The target is a DUF3253 domain-containing protein from Limnobacter.

Target sequence: MNSADIDLPNAILTLLAQRRAGASICPSEVARQVGGADWRSWMEPVRQAGRQLAQEGRLRVTQKDATLDPTKPWHGAIRFRLPD

Starting nanobody, numbered sequentially along the chain: QVQLVETGGGLVQAGGSLRLSCAASGSISSINYIGWFRQAPGKEREFVATISWIVGNTYYADSVKGRFTISRDNGKNMVYLQMHSLKPEDTAIYYCAATNTFLRSRASSYAYWGQGTQVTVSS

Here is the predicted structure of the unmutated complex.
């Protein structure tokens, strides 16, 4: 099983849908769900899936309460949220 | 355990329409996808369409895009496959299937299967 086969966009959206309105999740929560003990290797695929969803308008990526532009590089800890 | 029961198969002329239904029951709260696979005589089971159960996103095999529509009714635990512009090549046993994985298009990732319903498209 590899990252190309796992529906990471739906894993992100499913986890968010299970949380209360307005909640955010860390990419590592998704990575641990799909990767178990190997979760660190899933961090970058999950971040890229989040970027793709944000480019499609289906997700907001935030850092310290600021919404990040999904077409530009970002660094450091981010969170995923459903759009406003 | 999840149980799936298909209805709606039958005989139809090419160009015609059918609507398949799948009734789901049991522990469906952990299911990520419910979808449809089909198997023609002498061929392997192939992906047709699936819907993410909680989120509602739809996914289709290239061979059915534009002709088939998958939908769900979470309140009734139903998944539907509306088929239009049917071709003889669509003739197969259609299976409803469910998975708790995020591998949406692989038959081997689907743990729960219905009995199948025959769809026959005559020319």
């Amino acid at each position: 099983m590899n990252s190309a086969d796992i529906d990471l966009p739906n894993a992100i959206l499913t986890l968010l849908a299970q949380r209360r309105a307005g909640a955010s999740i860390c990419p590592s929560e998704v990575a641990r769900q799909v990767g178990g003990a190997d979760w660190r290797s899933w961090m970058e695929p999950v971040r890229q899936a989040g970027r793709q969803l944000a480019q499609e308008g289906r997700l907001r990526v935030t850092q310290k309460d600021a919404t990040l532009d999904p077409t530009k590089p970002w660094h450091g800890a981010i969170r995923f949220r459903l759009p406003d | 355990q999840v149980q799936l029961v298909e209805t709606g198969g039958g005989l139809v002329q090419a160009g015609g329409s059918l609507r398949l239904s799948c009734a789901a029951s049991g522990s469906i709260s952990s299911i990520n996808y419910i979808g449809w696979f089909r198997q023609a005589p002498g061929k392997e089971r192939e992906f047709v369409a699936t819907i993410s159960w909680i989120v509602g996103n739809t996914y289709y095999a290239d061979s059915v895009k534009g002709r088939f529509t998958i939908s769900r009714d979470n309140g009734k635990n139903m998944v539907y496959l509306q088929m239009h512009s049917l071709k003889p090549e669509d003739t197969a046993i259609y299976y409803c299937a469910a998975t708790n994985t995020f591998l949406r298009s692989r038959a081997s990732s689907y743990a729960y299967w219905g009995q199948g319903t025959q769809v026959t498209v005559s020319s």

All structures and binding effects described here come from computation, not measurement.

## Mutant 1

Changing Y to W at position 59 and R to K at 106 made for a worse predicted binder than the starting design, our first template. In CDR2, Y59 had only grazed target D7 and N10, while R106 in CDR3 formed a salt bridge with target D5. The mutant could not be placed reliably, leaving the cause unclear.

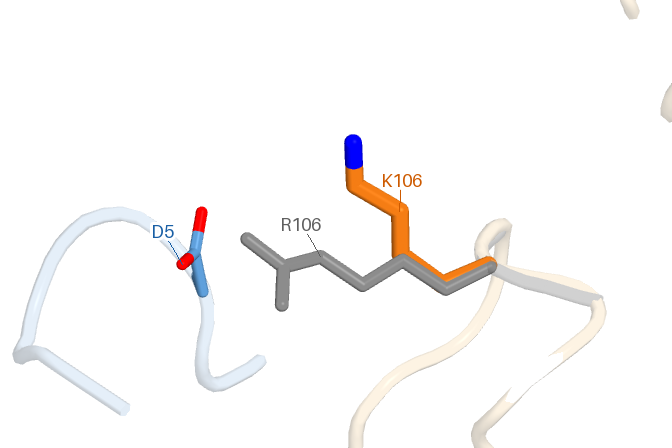
R to K at 106 beside target D5, overlaid on the earlier pose, with the old side chain gray, the new orange and target residues blue. The close-ups each come from a single predicted structure, whose polar contacts are dashed; the text counts only contacts that most of the models share.

## Mutant 2

With V to Y at position 55 and F to M at 102, predicted binding fell. V55 had rested against L13 and T14 on a target helix. F102 covered target N10, A11 and T14, its backbone hydrogen-bonding to that of D7. No trustworthy pose emerged, but tyrosine may be too bulky, or methionine a poor substitute for a rigid ring.

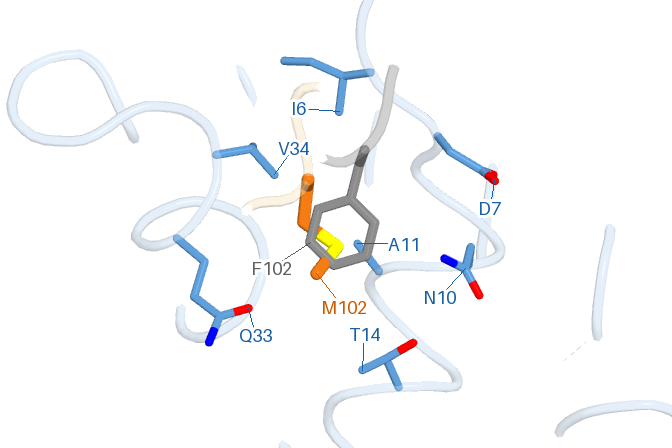
F to M at 102, with target I6, D7, N10, A11, T14, Q33 and V34.

## Mutant 3

After S to D at position 52 and L to R at 103, the binder was predicted to hold on more tightly. S52 had scarcely reached target N10, whereas D52 hydrogen-bonded to both N10 and T14, good donors for a carboxylate. R103 kept leucine's contacts with target D5 and I6, lost M1, and brought positive charge to an acidic stretch.

Nearby, binder I54, N57 and Y59 gained contacts, while Y33 and F102 lost their hydrogen bonds to target D7. Either mutation could have driven the gain, and this became the template.

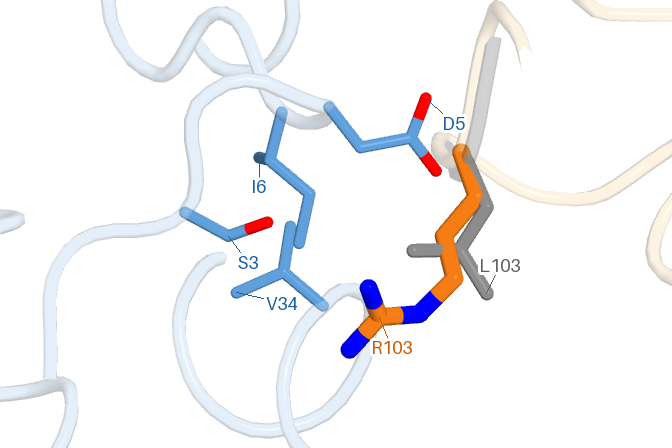
L to R at 103, the old binder overlaid on the new pose, with target S3, D5, I6 and V34.

## Mutant 4

The mutant with V to I at position 55 and R to K at 104 proved superior to the template in predicted binding. I55 lay against target N10 and L13, where valine had met L13 and T14. K104 preserved arginine's hydrogen bonds to target A4 and D5, all involving backbone atoms, though it no longer leaned on D5. Isoleucine may fit the helix better, but the contacts do not settle this. Both mutations were carried forward.

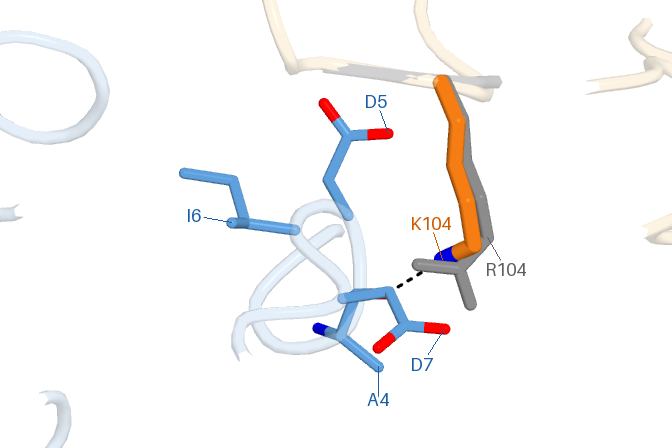
R to K at 104, with target A4, D5, I6 and D7.

## Mutant 5

All told, N to T at position 57 with Y to R at 59 gave far weaker predicted binding. T57 kept the hydrogen bond to target N10. Y59 had by now been lying against target D7 and hydrogen-bonding to D7 and N10; arginine replaced this with a salt bridge to D7. An exposed ion pair may be poor compensation for the ring, although threonine could share the blame.

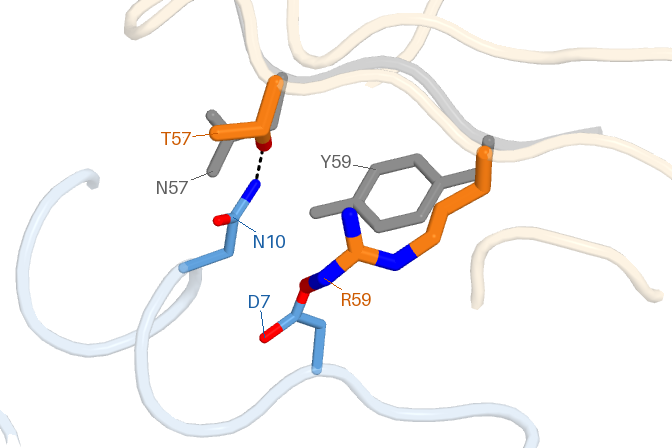
Y to R at 59 and N to T at 57, with target D7 and N10.

## Mutant 6

Changing Y to T at position 33 and R to N at 103 made for a much worse predicted binder. Y33 in CDR1 had hydrogen-bonded to target N10, while R103 touched target I6 and bonded to the V34 backbone. The mutant's pose was uncertain, but both replacements are probably too short for those roles.

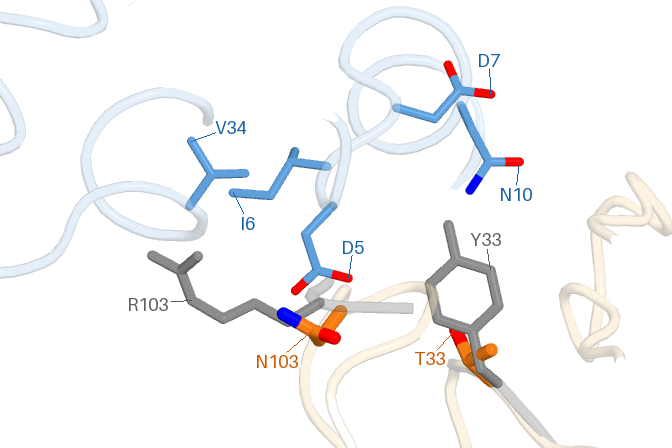
R to N at 103 and Y to T at 33, overlaid on the earlier pose, with target D5, I6, D7, N10 and V34.

## Mutant 7

With I to V at position 55 and R to L at 103, both reversions, predicted binding fell sharply. V55 returned to target L13 and T14. L103 touched target M1 and I6, but its side chain could not hydrogen-bond to the V34 backbone. Binder K104 and S105 also lost backbone bonds to target D5, suggesting that arginine helps seat CDR3, though its effect was not isolated.

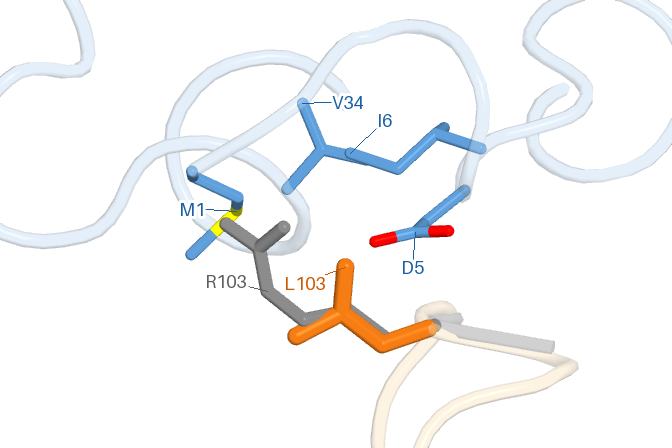
R to L at 103, with target M1, D5, I6 and V34.

## Mutant 8

After I to L at position 54 and R to H at 106, the modelled grip was about as tight as the template's. Residue 54 shifted along the target helix from T14 to A17 and Q18, while H106 traded the salt bridge with target D5 for a hydrogen bond. Both positions seemed tolerant, unless the effects cancelled. The template stayed.

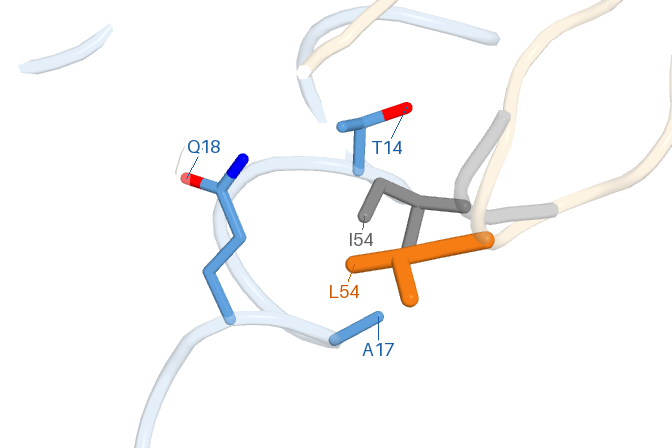
I to L at 54, with target T14, A17 and Q18.

## Mutant 9

The mutant with I to F at position 55 and F to L at 102 was inferior in predicted binding. F102 had spanned target A11, T14, L15, Q33 and V34; the smaller leucine missed Q33. F55 met target L13 and T14 instead of N10 and L13. Binder D52 lost its hydrogen bonds to N10 and T14, perhaps displaced by the new ring, and a salt bridge gained between R103 and target D5 did not compensate.

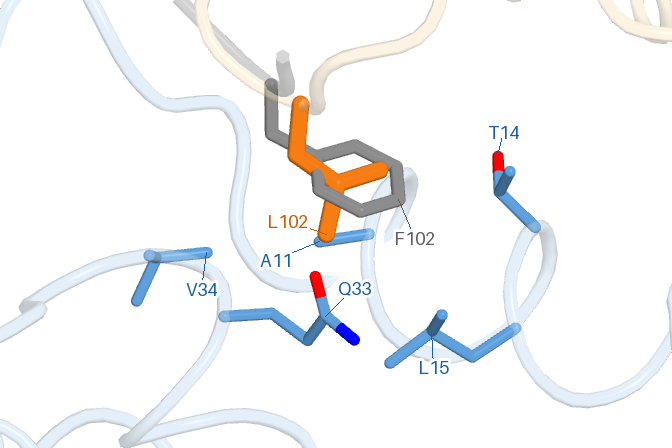
F to L at 102, with target A11, T14, L15, Q33 and V34.

## Mutant 10

Overall, D to N at position 52 with R to I at 103 gave much weaker predicted binding, and no dependable pose. Asparagine removed the charge that had accepted hydrogen bonds from target N10 and T14, and isoleucine's side chain could not bond to the target's V34 backbone. Either loss might have mattered.

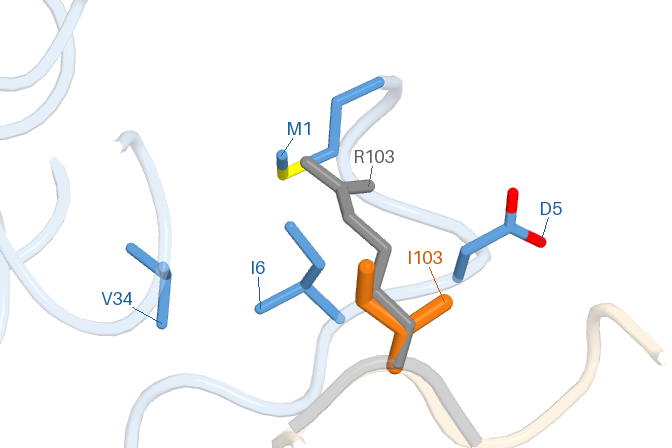
R to I at 103, with target M1, D5, I6 and V34.

## Mutant 11

Changing N to I at position 32 and N to S at 57 made for a far better predicted binder. In CDR1, I32 gave up a hydrogen bond to target Q18 and merely brushed T14 and Q18. S57 kept the bond to target N10 with a smaller side chain, and binder I55 shifted from N10 to T14. These modest changes do not explain so large a gain. This became the template.

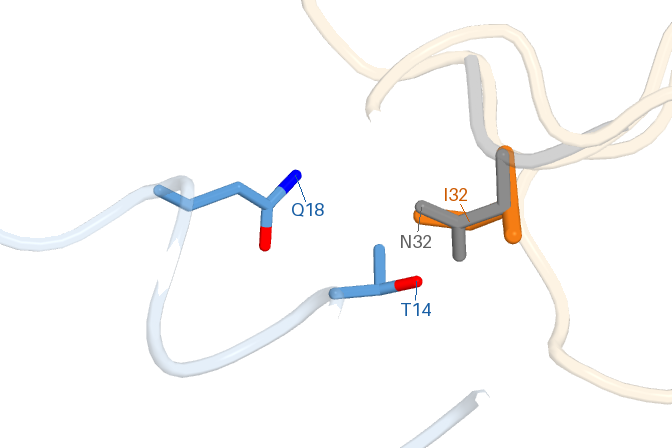
N to I at 32, with target T14 and Q18.

## Mutant 12

With S to N at position 105 and S to E at 109, predicted binding stayed about level. N105 kept its backbone bond to target D5 and replaced serine's side-chain bond with packing. S109 had hardly reached D5, and E109 made no lasting contact, which probably made its negative charge tolerable. Neither was kept.

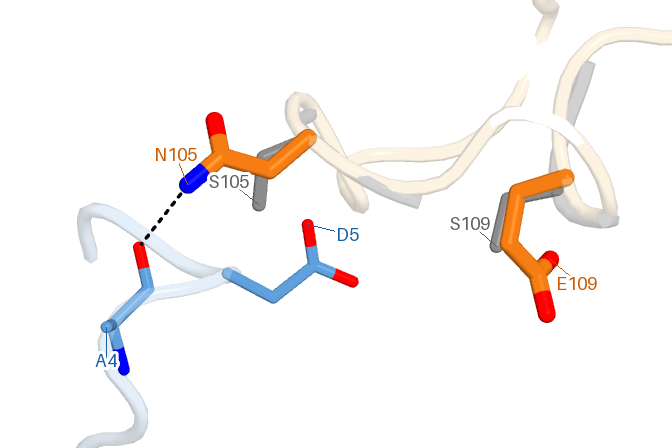
S to N at 105 and S to E at 109, with target A4 and D5.

## Mutant 13

After Y to N at position 33 and S to A at 105, the binder was predicted to hold on far more loosely. N33 lost the bond to target N10, and A105 retained only its backbone bond to target D5. Since asparagine had been tolerated at 105, I suspect the missing tyrosine, although alanine also offers less packing.

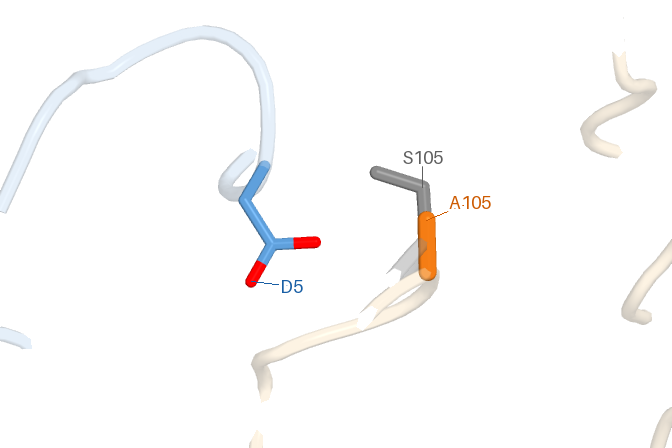
S to A at 105, with target D5.

## Mutant 14

The mutant with I to L at position 55 and F to T at 102 was greatly inferior in predicted binding and could not be positioned reliably. Leucine altered the shape facing target L13 and T14. Threonine, small and polar, seems the likelier problem, being ill suited to the largely hydrophobic patch around target A11, L15 and V34.

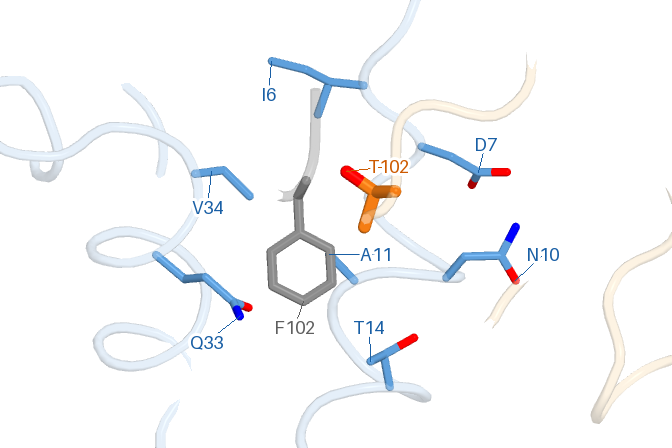
F to T at 102, with target I6, D7, N10, A11, T14, Q33 and V34.

## Mutant 15

On balance, Y to F at position 59 with S to G at 109 left predicted binding essentially unchanged. F59 lost the hydrogen bonds to target D7 and N10 but lay against both, while G109 had no steady contact. The ring apparently mattered more than its hydroxyl. The template was retained.

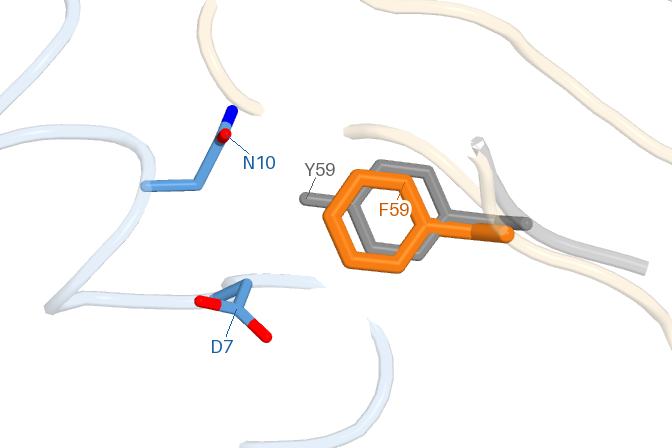
Y to F at 59, with target D7 and N10.

## Mutant 16

Changing Y to W at position 33 and Y to N at 59 made for a worse predicted binder. W33 touched target N10 without hydrogen-bonding to it, and N59 lost steady contact with target D7 and N10, presumably for lack of reach. Either could account for the decline.

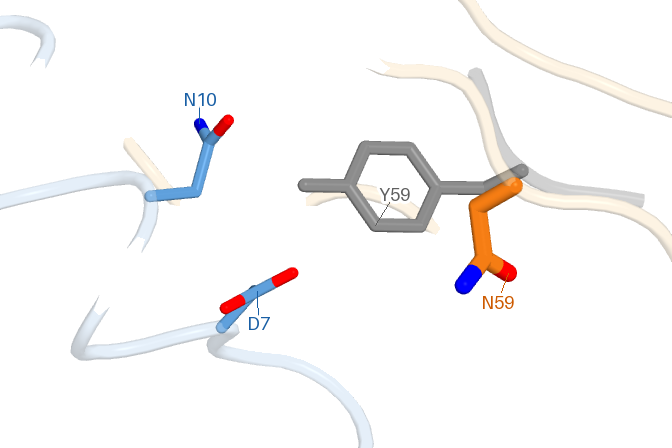
Y to N at 59, with target D7 and N10.

## The final design

Mutant 11 was the best overall, with a confidently modelled interface and far better predicted binding than the start. It carried I32, D52, I55, S57, R103 and K104.

Final sequence: QVQLVETGGGLVQAGGSLRLSCAASGSISSIIYIGWFRQAPGKEREFVATIDWIIGSTYYADSVKGRFTISRDNGKNMVYLQMHSLKPEDTAIYYCAATNTFRKSRASSYAYWGQGTQVTVSS

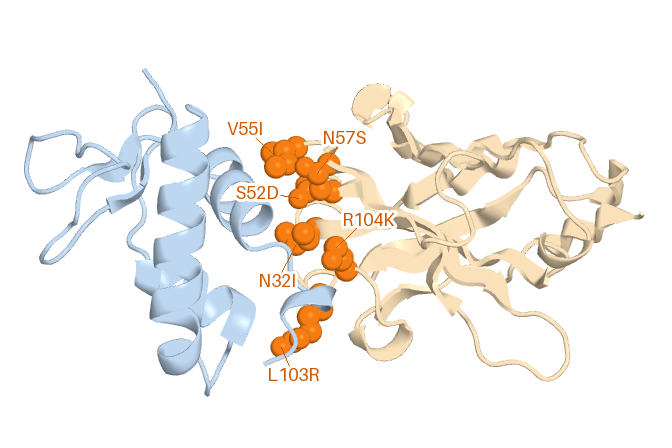
The final complex, target pale blue and binder pale orange, with side chains that differ from the start as orange spheres.

## What the target wants

Mutations came in pairs, so individual preferences are inferences. Around target N10 and T14, the predictions favor hydrogen bonds from binder Y33, D52 and S57, with a tyrosine or phenylalanine ring at 59 against target D7. They favor isoleucine at 55 against target L13 and T14, and phenylalanine at 102 across target A11, L15 and V34. I32 accompanied a large gain, for unclear reasons.

At target A4, D5 and I6, they favor a long, positive arginine at 103, which formed a salt bridge with D5 in the final model, and backbone hydrogen bonds from K104 and S105. Positions 54, 106 and 109 appeared more forgiving. The predictions argue against replacing Y33 or F102, placing aromatics at 55, removing the ring at 59, or putting shorter, uncharged residues at 103.